# Designing a minibinder for a cyanobacterial DUF1822 protein

The target is a DUF1822 family protein from Cyanophyceae.

Target sequence: MATKQISLNTEQMPDFQQWKAANDSDFSLWDYLAGVANLEIALAFTKLLLPDFREHEGGIFLKEAFNLSIYEQWKNQLGNQLTEIEKVMNHQHLDDLLPGVENVGIENLFYLGQTMAQLWQSRLKFLYPQRNFQVLCYRETDTVVITFYQLELE

Starting binder: SYEDYVSEAEFKAIAKDVAELIKNGVKYVVIFTSNGLPLDQDLSGLDPDDKEAIEAYVDEAIVEEAAQ

Backbone model:
Amino acid sequence: MATKQISLNTEQMPDFQQWKAANDSDFSLWDYLAGVANLEIALAFTKLLLPDFREHEGGIFLKEAFNLSIYEQWKNQLGNQLTEIEKVMNHQHLDDLLPGVENVGIENLFYLGQTMAQLWQSRLKFLYPQRNFQVLCYRETDTVVITFYQLELE
Amino acid sequence: SYEDYVSEAEFKAIAKDVAELIKNGVKYVVIFTSNGLPLDQDLSGLDPDDKEAIEAYVDEAIVEEAAQ
Repeated sequence: MATKQISLNTEQMPDFQQWKAANDSDFSLWDYLAGVANLEIALAFTKLLLPDFREHEGGIFLKEAFNLSIYEQWKNQLGNQLTEIEKVMNHQHLDDLLPGVENVGIENLFYLGQTMAQLWQSRLKFLYPQRNFQVLCYRETDTVVITFYQLELE
Repeated sequence: SYEDYVSEAEFKAIAKDVAELIKNGVKYVVIFTSNGLPLDQDLSGLDPDDKEAIEAYVDEAIVEEAAQ
């Protein structure tokens, strides 16, 4: 039984390693951001790590991914199974959101996914303290999937 | 057992998710429970049709994580 969250492996970050090799041995991730970051990209990342949510008919959904037409299609297939509707509609493949899995590797992508899942759970609990959420992050061969849902079963 | 840390409804939901993930070939998952417990699961070697084994595995994972 695996019981340890993976850590960020900076040795598997080739662009960071190239910058580090060109600099002093104490070159940090913050030094790297200072050299390469785009402030608009950083601002967009706040919406990935701490997303906006939307409530619709008792369900909680990622605002950026919610589509009313798609919701109605799932409701027609699943009926009042709100948990299952949330699970499918909040489902995100991280390699679809961000390029570069071939460079950083699936373990670092999984690190990102676990970090997102922790932040999403904390944010959901803060915003909806009377509700109970599960947040899942799982690894597939070439991607990492994150989703969440409420425990209130229909 | 898990009952000291999560509700029966949450436990059954986790076990159901684990079974579905195993059926889909998933080997590694982290589940953040409603109270924030990070259940870091290696699903290798579990039989998706063995509900009792899955529940025992999830129960052990909850108890181990909560004890930290």

All structures and binding effects described here are predicted by computer, not measured at the bench.

## 1. Glu10Ile + Asp42Ser

In the binder's first helix, Glu10 hydrogen-bonds to target Gln134 and touches target Leu151; binder Asp42 has no steady partner. Does Glu10Ile + Asp42Ser reduce affinity?

Prediction: Yes, affinity seems to decrease, so the starting design remains the incumbent, the best so far. Ile10 keeps only target Leu151, and the lost hydrogen bonds probably matter.

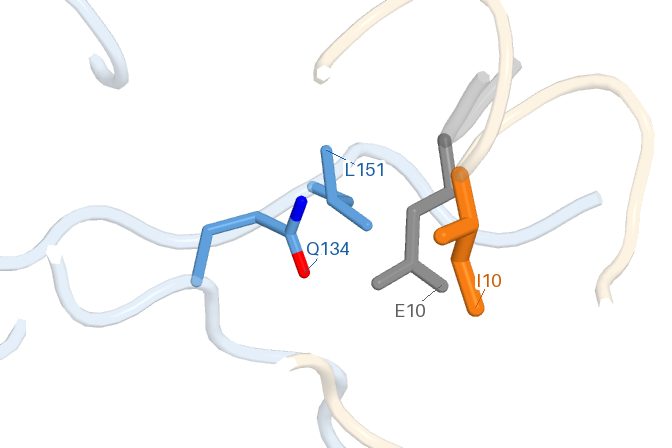
Glu10Ile beside target Gln134 and Leu151, with the old side chain gray, the new orange and target residues blue. Each close-up shows one of several predicted models, with close polar atoms joined by dashes; only those that persist from model to model count as bonds in the text.

## 2. Val26Asn + Val30Ala

The binder's loop residue Val26 touches target Tyr138, and its first-strand Val30 rests against target Phe110 and Gln114. Does Val26Asn + Val30Ala make it stickier?

Prediction: No, much less sticky. Asn26 still reaches target Tyr138, but Ala30 loses target Phe110. Both substitutions remove nonpolar surface, a plausible cost.

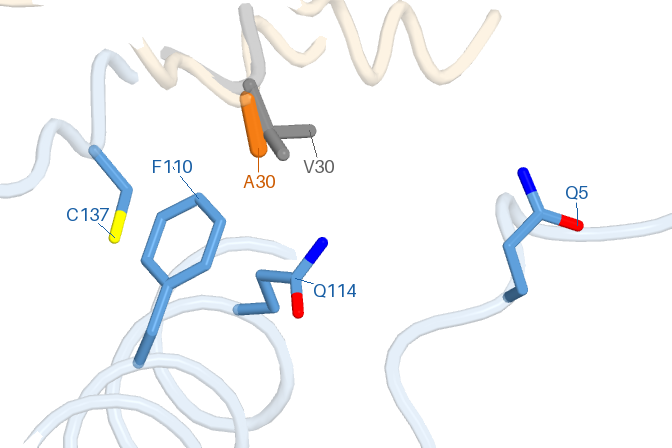
Val30Ala beside target Phe110, Gln114 and Cys137.

## 3. Ser34Leu + Glu64Trp

Binder Ser34, in a loop, pairs its backbone with target Phe133, while binder Glu64 lacks steady contact. Is Ser34Leu + Glu64Trp a help, a hindrance or neither?

Prediction: A large hindrance. Trp64 meets target Ala2, and Leu34 leans on target Phe133 but loses the backbone pairing, which may need a small residue.

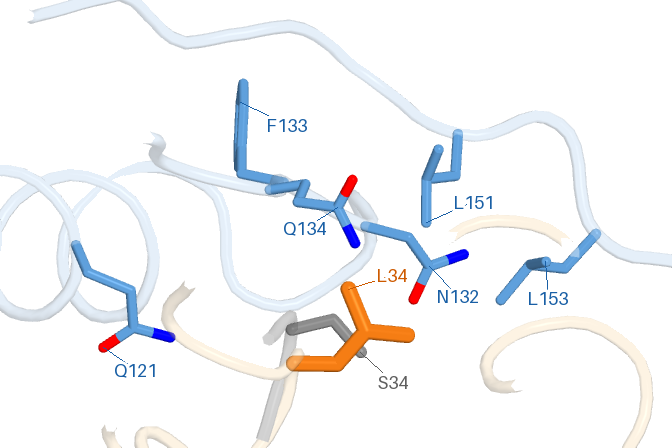
Ser34Leu beside target Gln121, Asn132 and Phe133.

## 4. Glu10Asn + Lys16Gln

Binder Glu10 holds target Gln134, and binder Lys16 forms a salt bridge with target Glu84. Could Glu10Asn + Lys16Gln boost binding?

Prediction: No, it likely reduces binding greatly. The shorter Asn10 bonds to target Asn132 instead, and neutral Gln16 loses the bridge. Either loss could contribute.

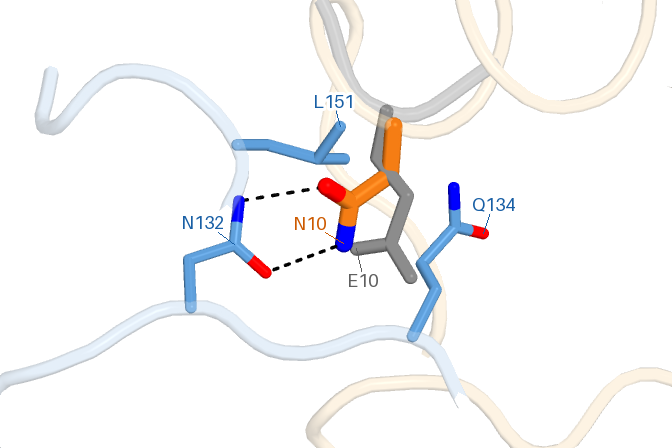
Glu10Asn beside target Asn132, Gln134 and Leu151.

## 5. Tyr28Glu + Phe32Val

On the binder's first strand, Tyr28 touches target Phe110 and Arg139, and Phe32 touches target Ala117, Gln118 and Gln121. Does Tyr28Glu + Phe32Val reduce affinity?

Prediction: No, affinity seems to increase, and this variant becomes the incumbent. Both positions keep their backbone bonds and most of their packing. Valine favors strands and may fit better against the target helix, though neither substitution is tested alone.

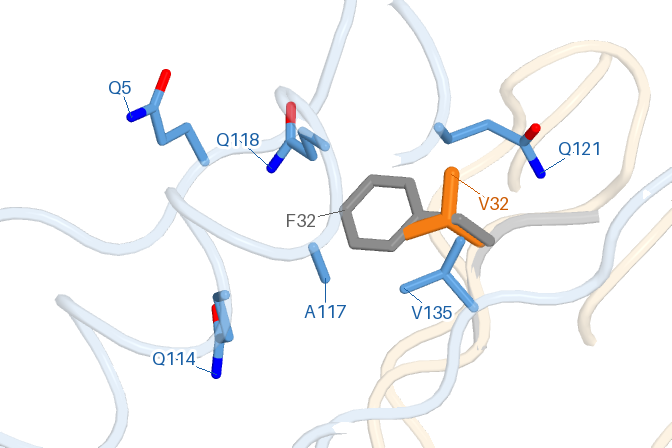
Phe32Val beside target Ala117, Gln118 and Gln121.

## 6. Ala13Val + Gln68Phe

Binder Ala13 grazes target Tyr149 and Leu151, and the binder's terminal Gln68 has no steady partner. Does Ala13Val + Gln68Phe make the incumbent stickier?

Prediction: No, less sticky. Val13 presses on target Leu151, but neighboring packing on target Gln134 and Leu136 disappears. The added bulk may displace the binder helix.

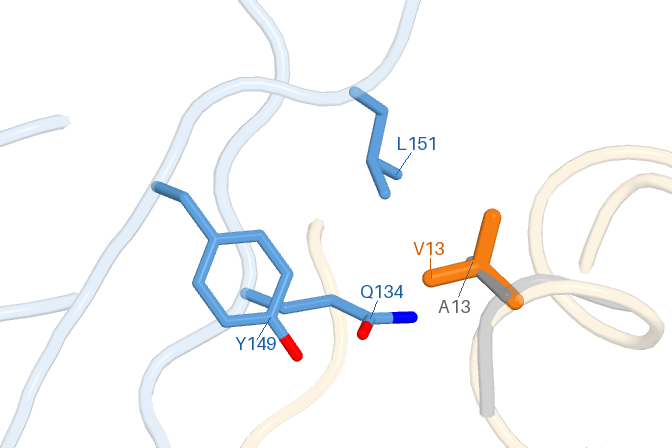
Ala13Val beside target Tyr149 and Leu151.

## 7. Val32Trp + Ser34Tyr

The backbones of binder Val32 and Ser34 bond to target Gln121, Val135 and Phe133. Does Val32Trp + Ser34Tyr help, hinder or do neither?

Prediction: It hinders greatly. Tyr34 reaches target Lys125 and Pro129, but these positions lose their bonds to target Gln121 and Phe133, suggesting the rings crowd the strand's end.

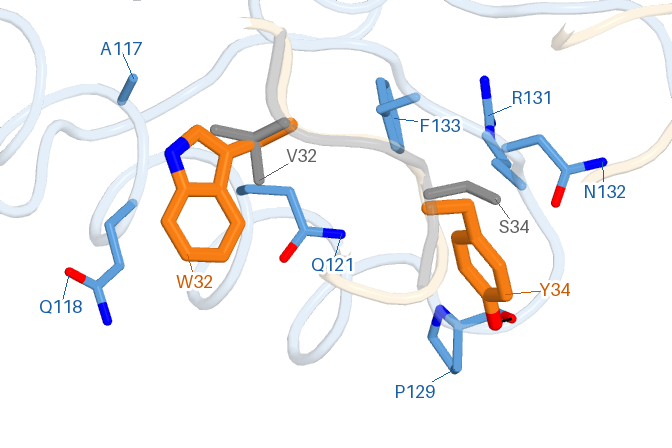
Val32Trp + Ser34Tyr beside target Gln121, Pro129 and Phe133.

## 8. Glu28Trp + Val32Met

Binder Glu28 pairs its backbone with target Arg139, and binder Val32 faces the target helix around Gln118. Could Glu28Trp + Val32Met boost binding?

Prediction: No, it likely reduces binding. Met32 preserves valine's contacts, whereas Trp28 touches target Phe110 but loses the backbone bond, perhaps fraying the strand pairing.

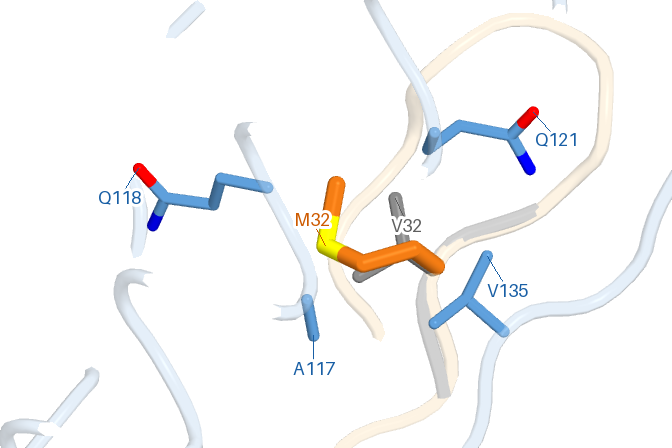
Val32Met beside target Ala117, Gln118 and Gln121.

## 9. Val29Ala + Asp40Tyr

Binder Val29 touches target Tyr138, and Asp40, on the binder's second strand, brushes target Ile6. Does Val29Ala + Asp40Tyr reduce affinity?

Prediction: No, affinity seems steady, and the incumbent stays. Tyr40 lies against target Lys4 and Ile6, possibly offsetting the smaller Ala29 and some lost first-helix contacts.

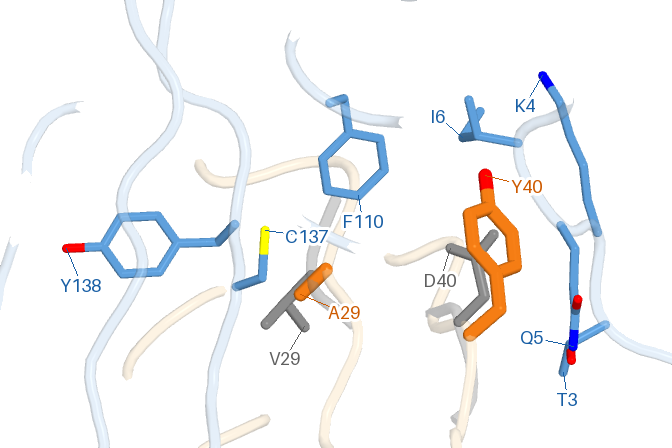
Val29Ala + Asp40Tyr beside target Lys4, Ile6 and Tyr138.

## 10. Ile14Arg + Gln68Arg

Binder Ile14 rests on target Gln134, while binder Gln68 is unengaged. Does Ile14Arg + Gln68Arg make the binder stickier?

Prediction: No, far less sticky. Arg68 bonds to target Thr3, but Arg14 only skims target Gln134, which binder Glu10 also releases. A long, charged side chain may unsettle this patch.

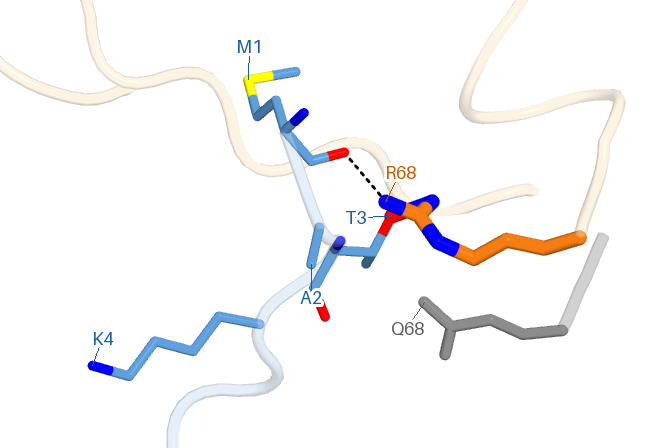
Gln68Arg beside target Thr3 and Lys4.

## 11. Glu20His + Asp40Tyr

Binder Glu20 forms a salt bridge with target Lys87, and binder Asp40 just reaches target Ile6. What is your verdict on Glu20His + Asp40Tyr?

Prediction: A hindrance. Tyr40 touches target Lys4, while His20 loses the bridge. Since variant 9 tolerates Tyr40, the missing charge pair is the likelier cause.

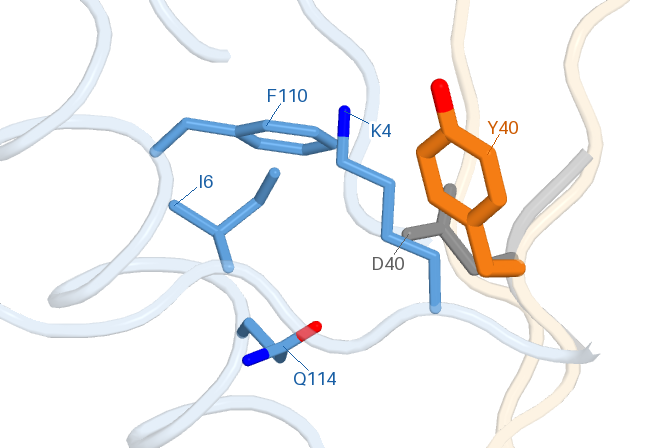
Asp40Tyr beside target Lys4, Ile6 and Phe110.

## 12. Ala13Ile + Asp17Glu

Binder Ala13 grazes target Leu151; binder Asp17 bridges to target Lys87 and hydrogen-bonds to target Tyr149. Could Ala13Ile + Asp17Glu boost binding?

Prediction: No, binding likely falls. Ile13 rests on target Leu151, and Glu17 keeps the bridge but loses target Tyr149. Larger residues may fit this helix face poorly.

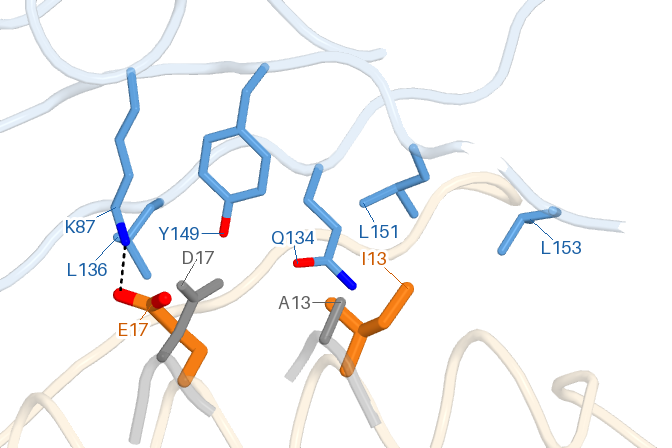
Ala13Ile + Asp17Glu beside target Lys87, Tyr149 and Leu151.

## 13. Ile14Leu + Glu20Asp

Binder Ile14 touches target Gln134, and binder Glu20 pairs with target Lys87. Does Ile14Leu + Glu20Asp reduce affinity?

Prediction: Yes, affinity seems to decrease. Leu14 keeps its contact, but Asp20 loses the salt bridge. Aspartate has the same charge and is probably too short.

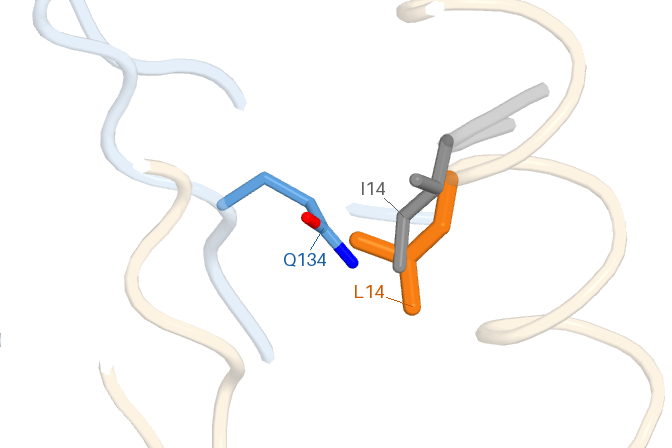
Ile14Leu beside target Gln134.

## 14. Val30Trp + Glu65Trp

Binder Val30 sits against target Phe110 and Gln114, while Glu65, in the binder's second helix, has no steady partner. Does Val30Trp + Glu65Trp make the binder stickier?

Prediction: No, less sticky. Trp30 adds packing against target Ile6 and Cys137, and Trp65 against target Lys4. These gains do not explain the decline.

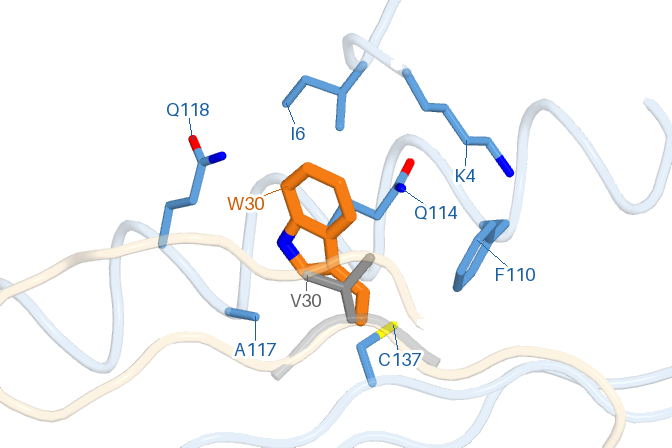
Val30Trp beside target Ile6, Phe110 and Cys137.

## 15. Glu10Arg + Leu21Met

Along the binder's first helix, Glu10 bonds to target Gln134 and Leu21 touches target Tyr138. Is Glu10Arg + Leu21Met a help, a hindrance or neither?

Prediction: A large hindrance. The complex cannot be modelled reliably, so no contacts are available to explain why.

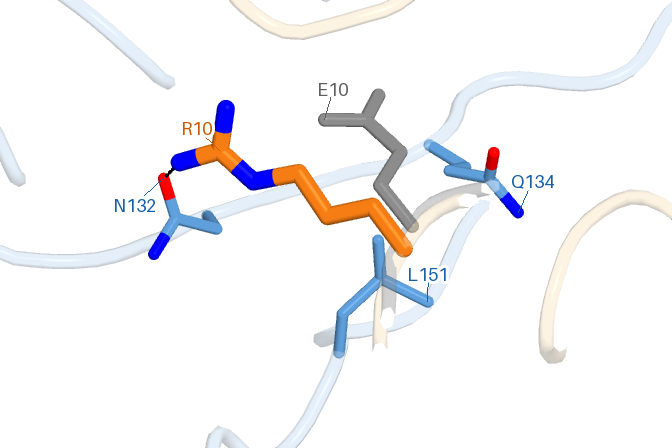
Glu10Arg with target Asn132, Gln134 and Leu151.

## 16. Thr33Tyr + Gln68Asp

Binder Thr33 bonds through its backbone to target Gln121, and binder Gln68 makes no lasting contact. Could Thr33Tyr + Gln68Asp boost binding?

Prediction: No, binding likely drops sharply. Tyr33 keeps the bond and Asp68 stays unengaged, but binder Glu10 and Ile14 lose target Gln134. The ring may disturb that patch.

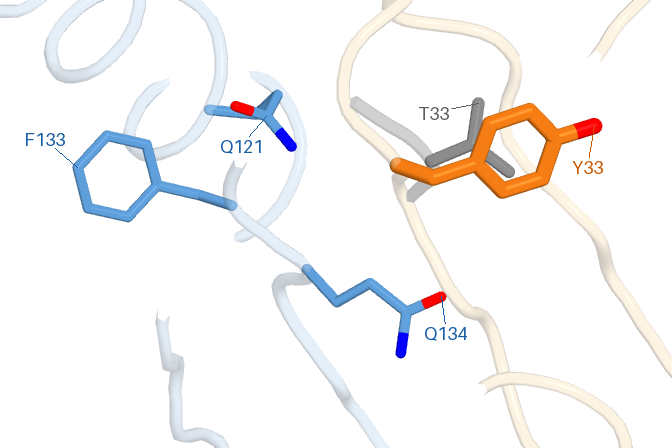
Thr33Tyr beside target Gln121, Phe133 and Gln134.

## 17. Ile14Val + Val26Pro

Binder Ile14 and Val26 touch target Gln134 and Tyr138, respectively. Does Ile14Val + Val26Pro reduce affinity?

Prediction: Yes, affinity seems to decrease greatly. Val14 hardly reaches its partner, and Pro26 loses its own. A shorter side chain and a constrained loop could both contribute.

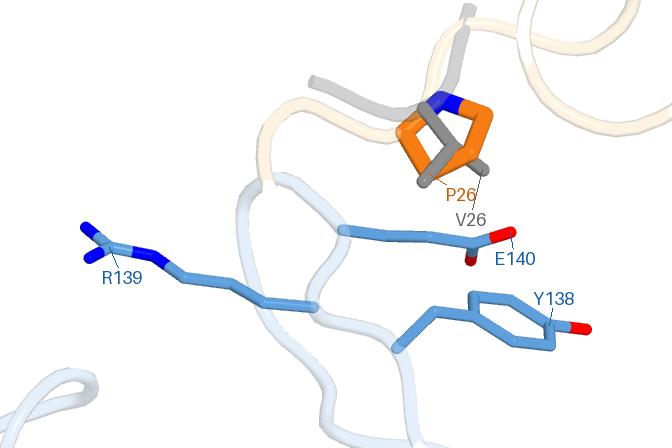
Val26Pro beside target Tyr138 and Arg139.

## 18. Val30Trp + Ser34Lys

Binder Val30 and Ser34 pair their backbones with target Cys137 and Phe133, respectively. Does Val30Trp + Ser34Lys make the binder stickier?

Prediction: No, much less sticky. Trp30 keeps its pairing, but Lys34 bonds to target Lys125 instead, and binder Glu28 loses its backbone bond to target Arg139. The strand probably loosens at both ends.

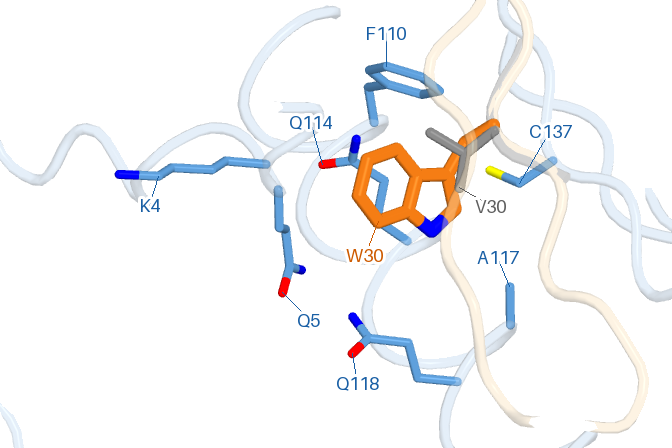
Val30Trp beside target Gln5, Phe110 and Ala117.

## 19. Asp40Tyr + Gln41Met

Binder Asp40 brushes target Ile6, and its strand neighbor Gln41 has no steady target contact. Is Asp40Tyr + Gln41Met a help, a hindrance or neither?

Prediction: A help, and both substitutions are kept. Tyr40 nestles against target Lys4, Ile6 and Phe110, plausibly burying nonpolar surface, and binder Glu28 gains a salt bridge to target Arg139. Met41 makes no steady target contact. Tyr40 brings no net gain in variants 9 and 11, so it may need Met41 or an otherwise intact interface.

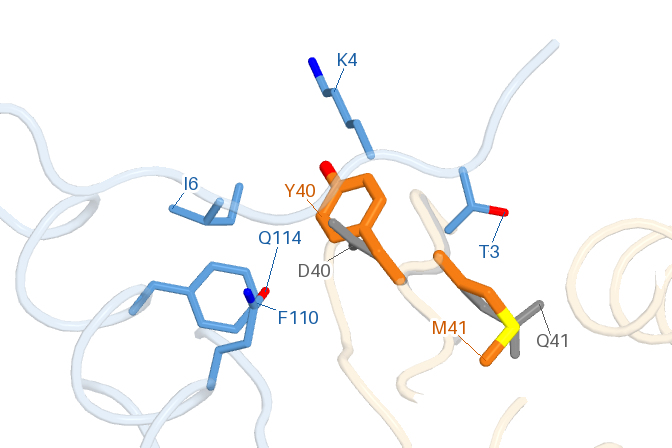
Asp40Tyr + Gln41Met beside target Lys4, Ile6 and Phe110.

## What this target wants

The best predicted design carries Tyr28Glu + Phe32Val + Asp40Tyr + Gln41Met: SYEDYVSEAEFKAIAKDVAELIKNGVKEVVIVTSNGLPLYMDLSGLDPDDKEAIEAYVDEAIVEEAAQ

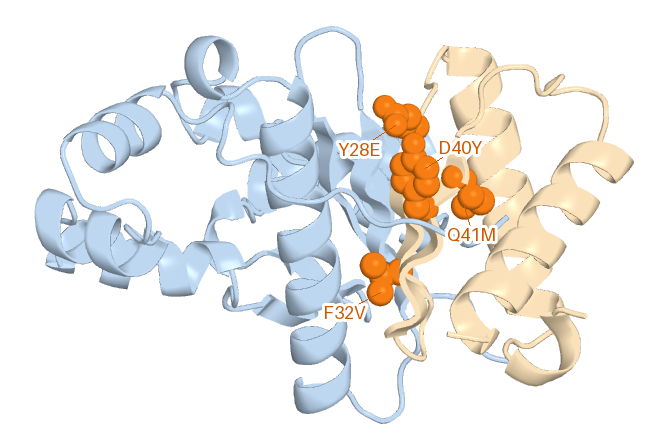
The final complex, with the target pale blue, the binder pale orange and the substituted side chains as orange spheres.

The predictions favor a binder whose backbone at positions 28, 30, 32 and 34 pairs with target Arg139, Cys137, Val135 and Phe133. That stretch does best with glutamate at 28, compact valines at 30 and 32, and serine at 34. Every larger residue tried at 34 loses the pairing.

On the binder's first helix, they favor Glu10 and Ile14 against target Gln134, a small Ala13, and acids of suitable length, Asp17 and Glu20, facing target Lys87. Nonpolar binder residues 21, 26 and 29 cover target Tyr138, while binder Tyr40, accompanied by Met41, covers target Ile6 and Phe110.

They discourage adding bulky rings along the paired strand, shortening or neutralizing binder Glu20, and trading central hydrogen bonds for contacts at the binder's tail. Because all substitutions come in pairs, each single-position preference remains an inference.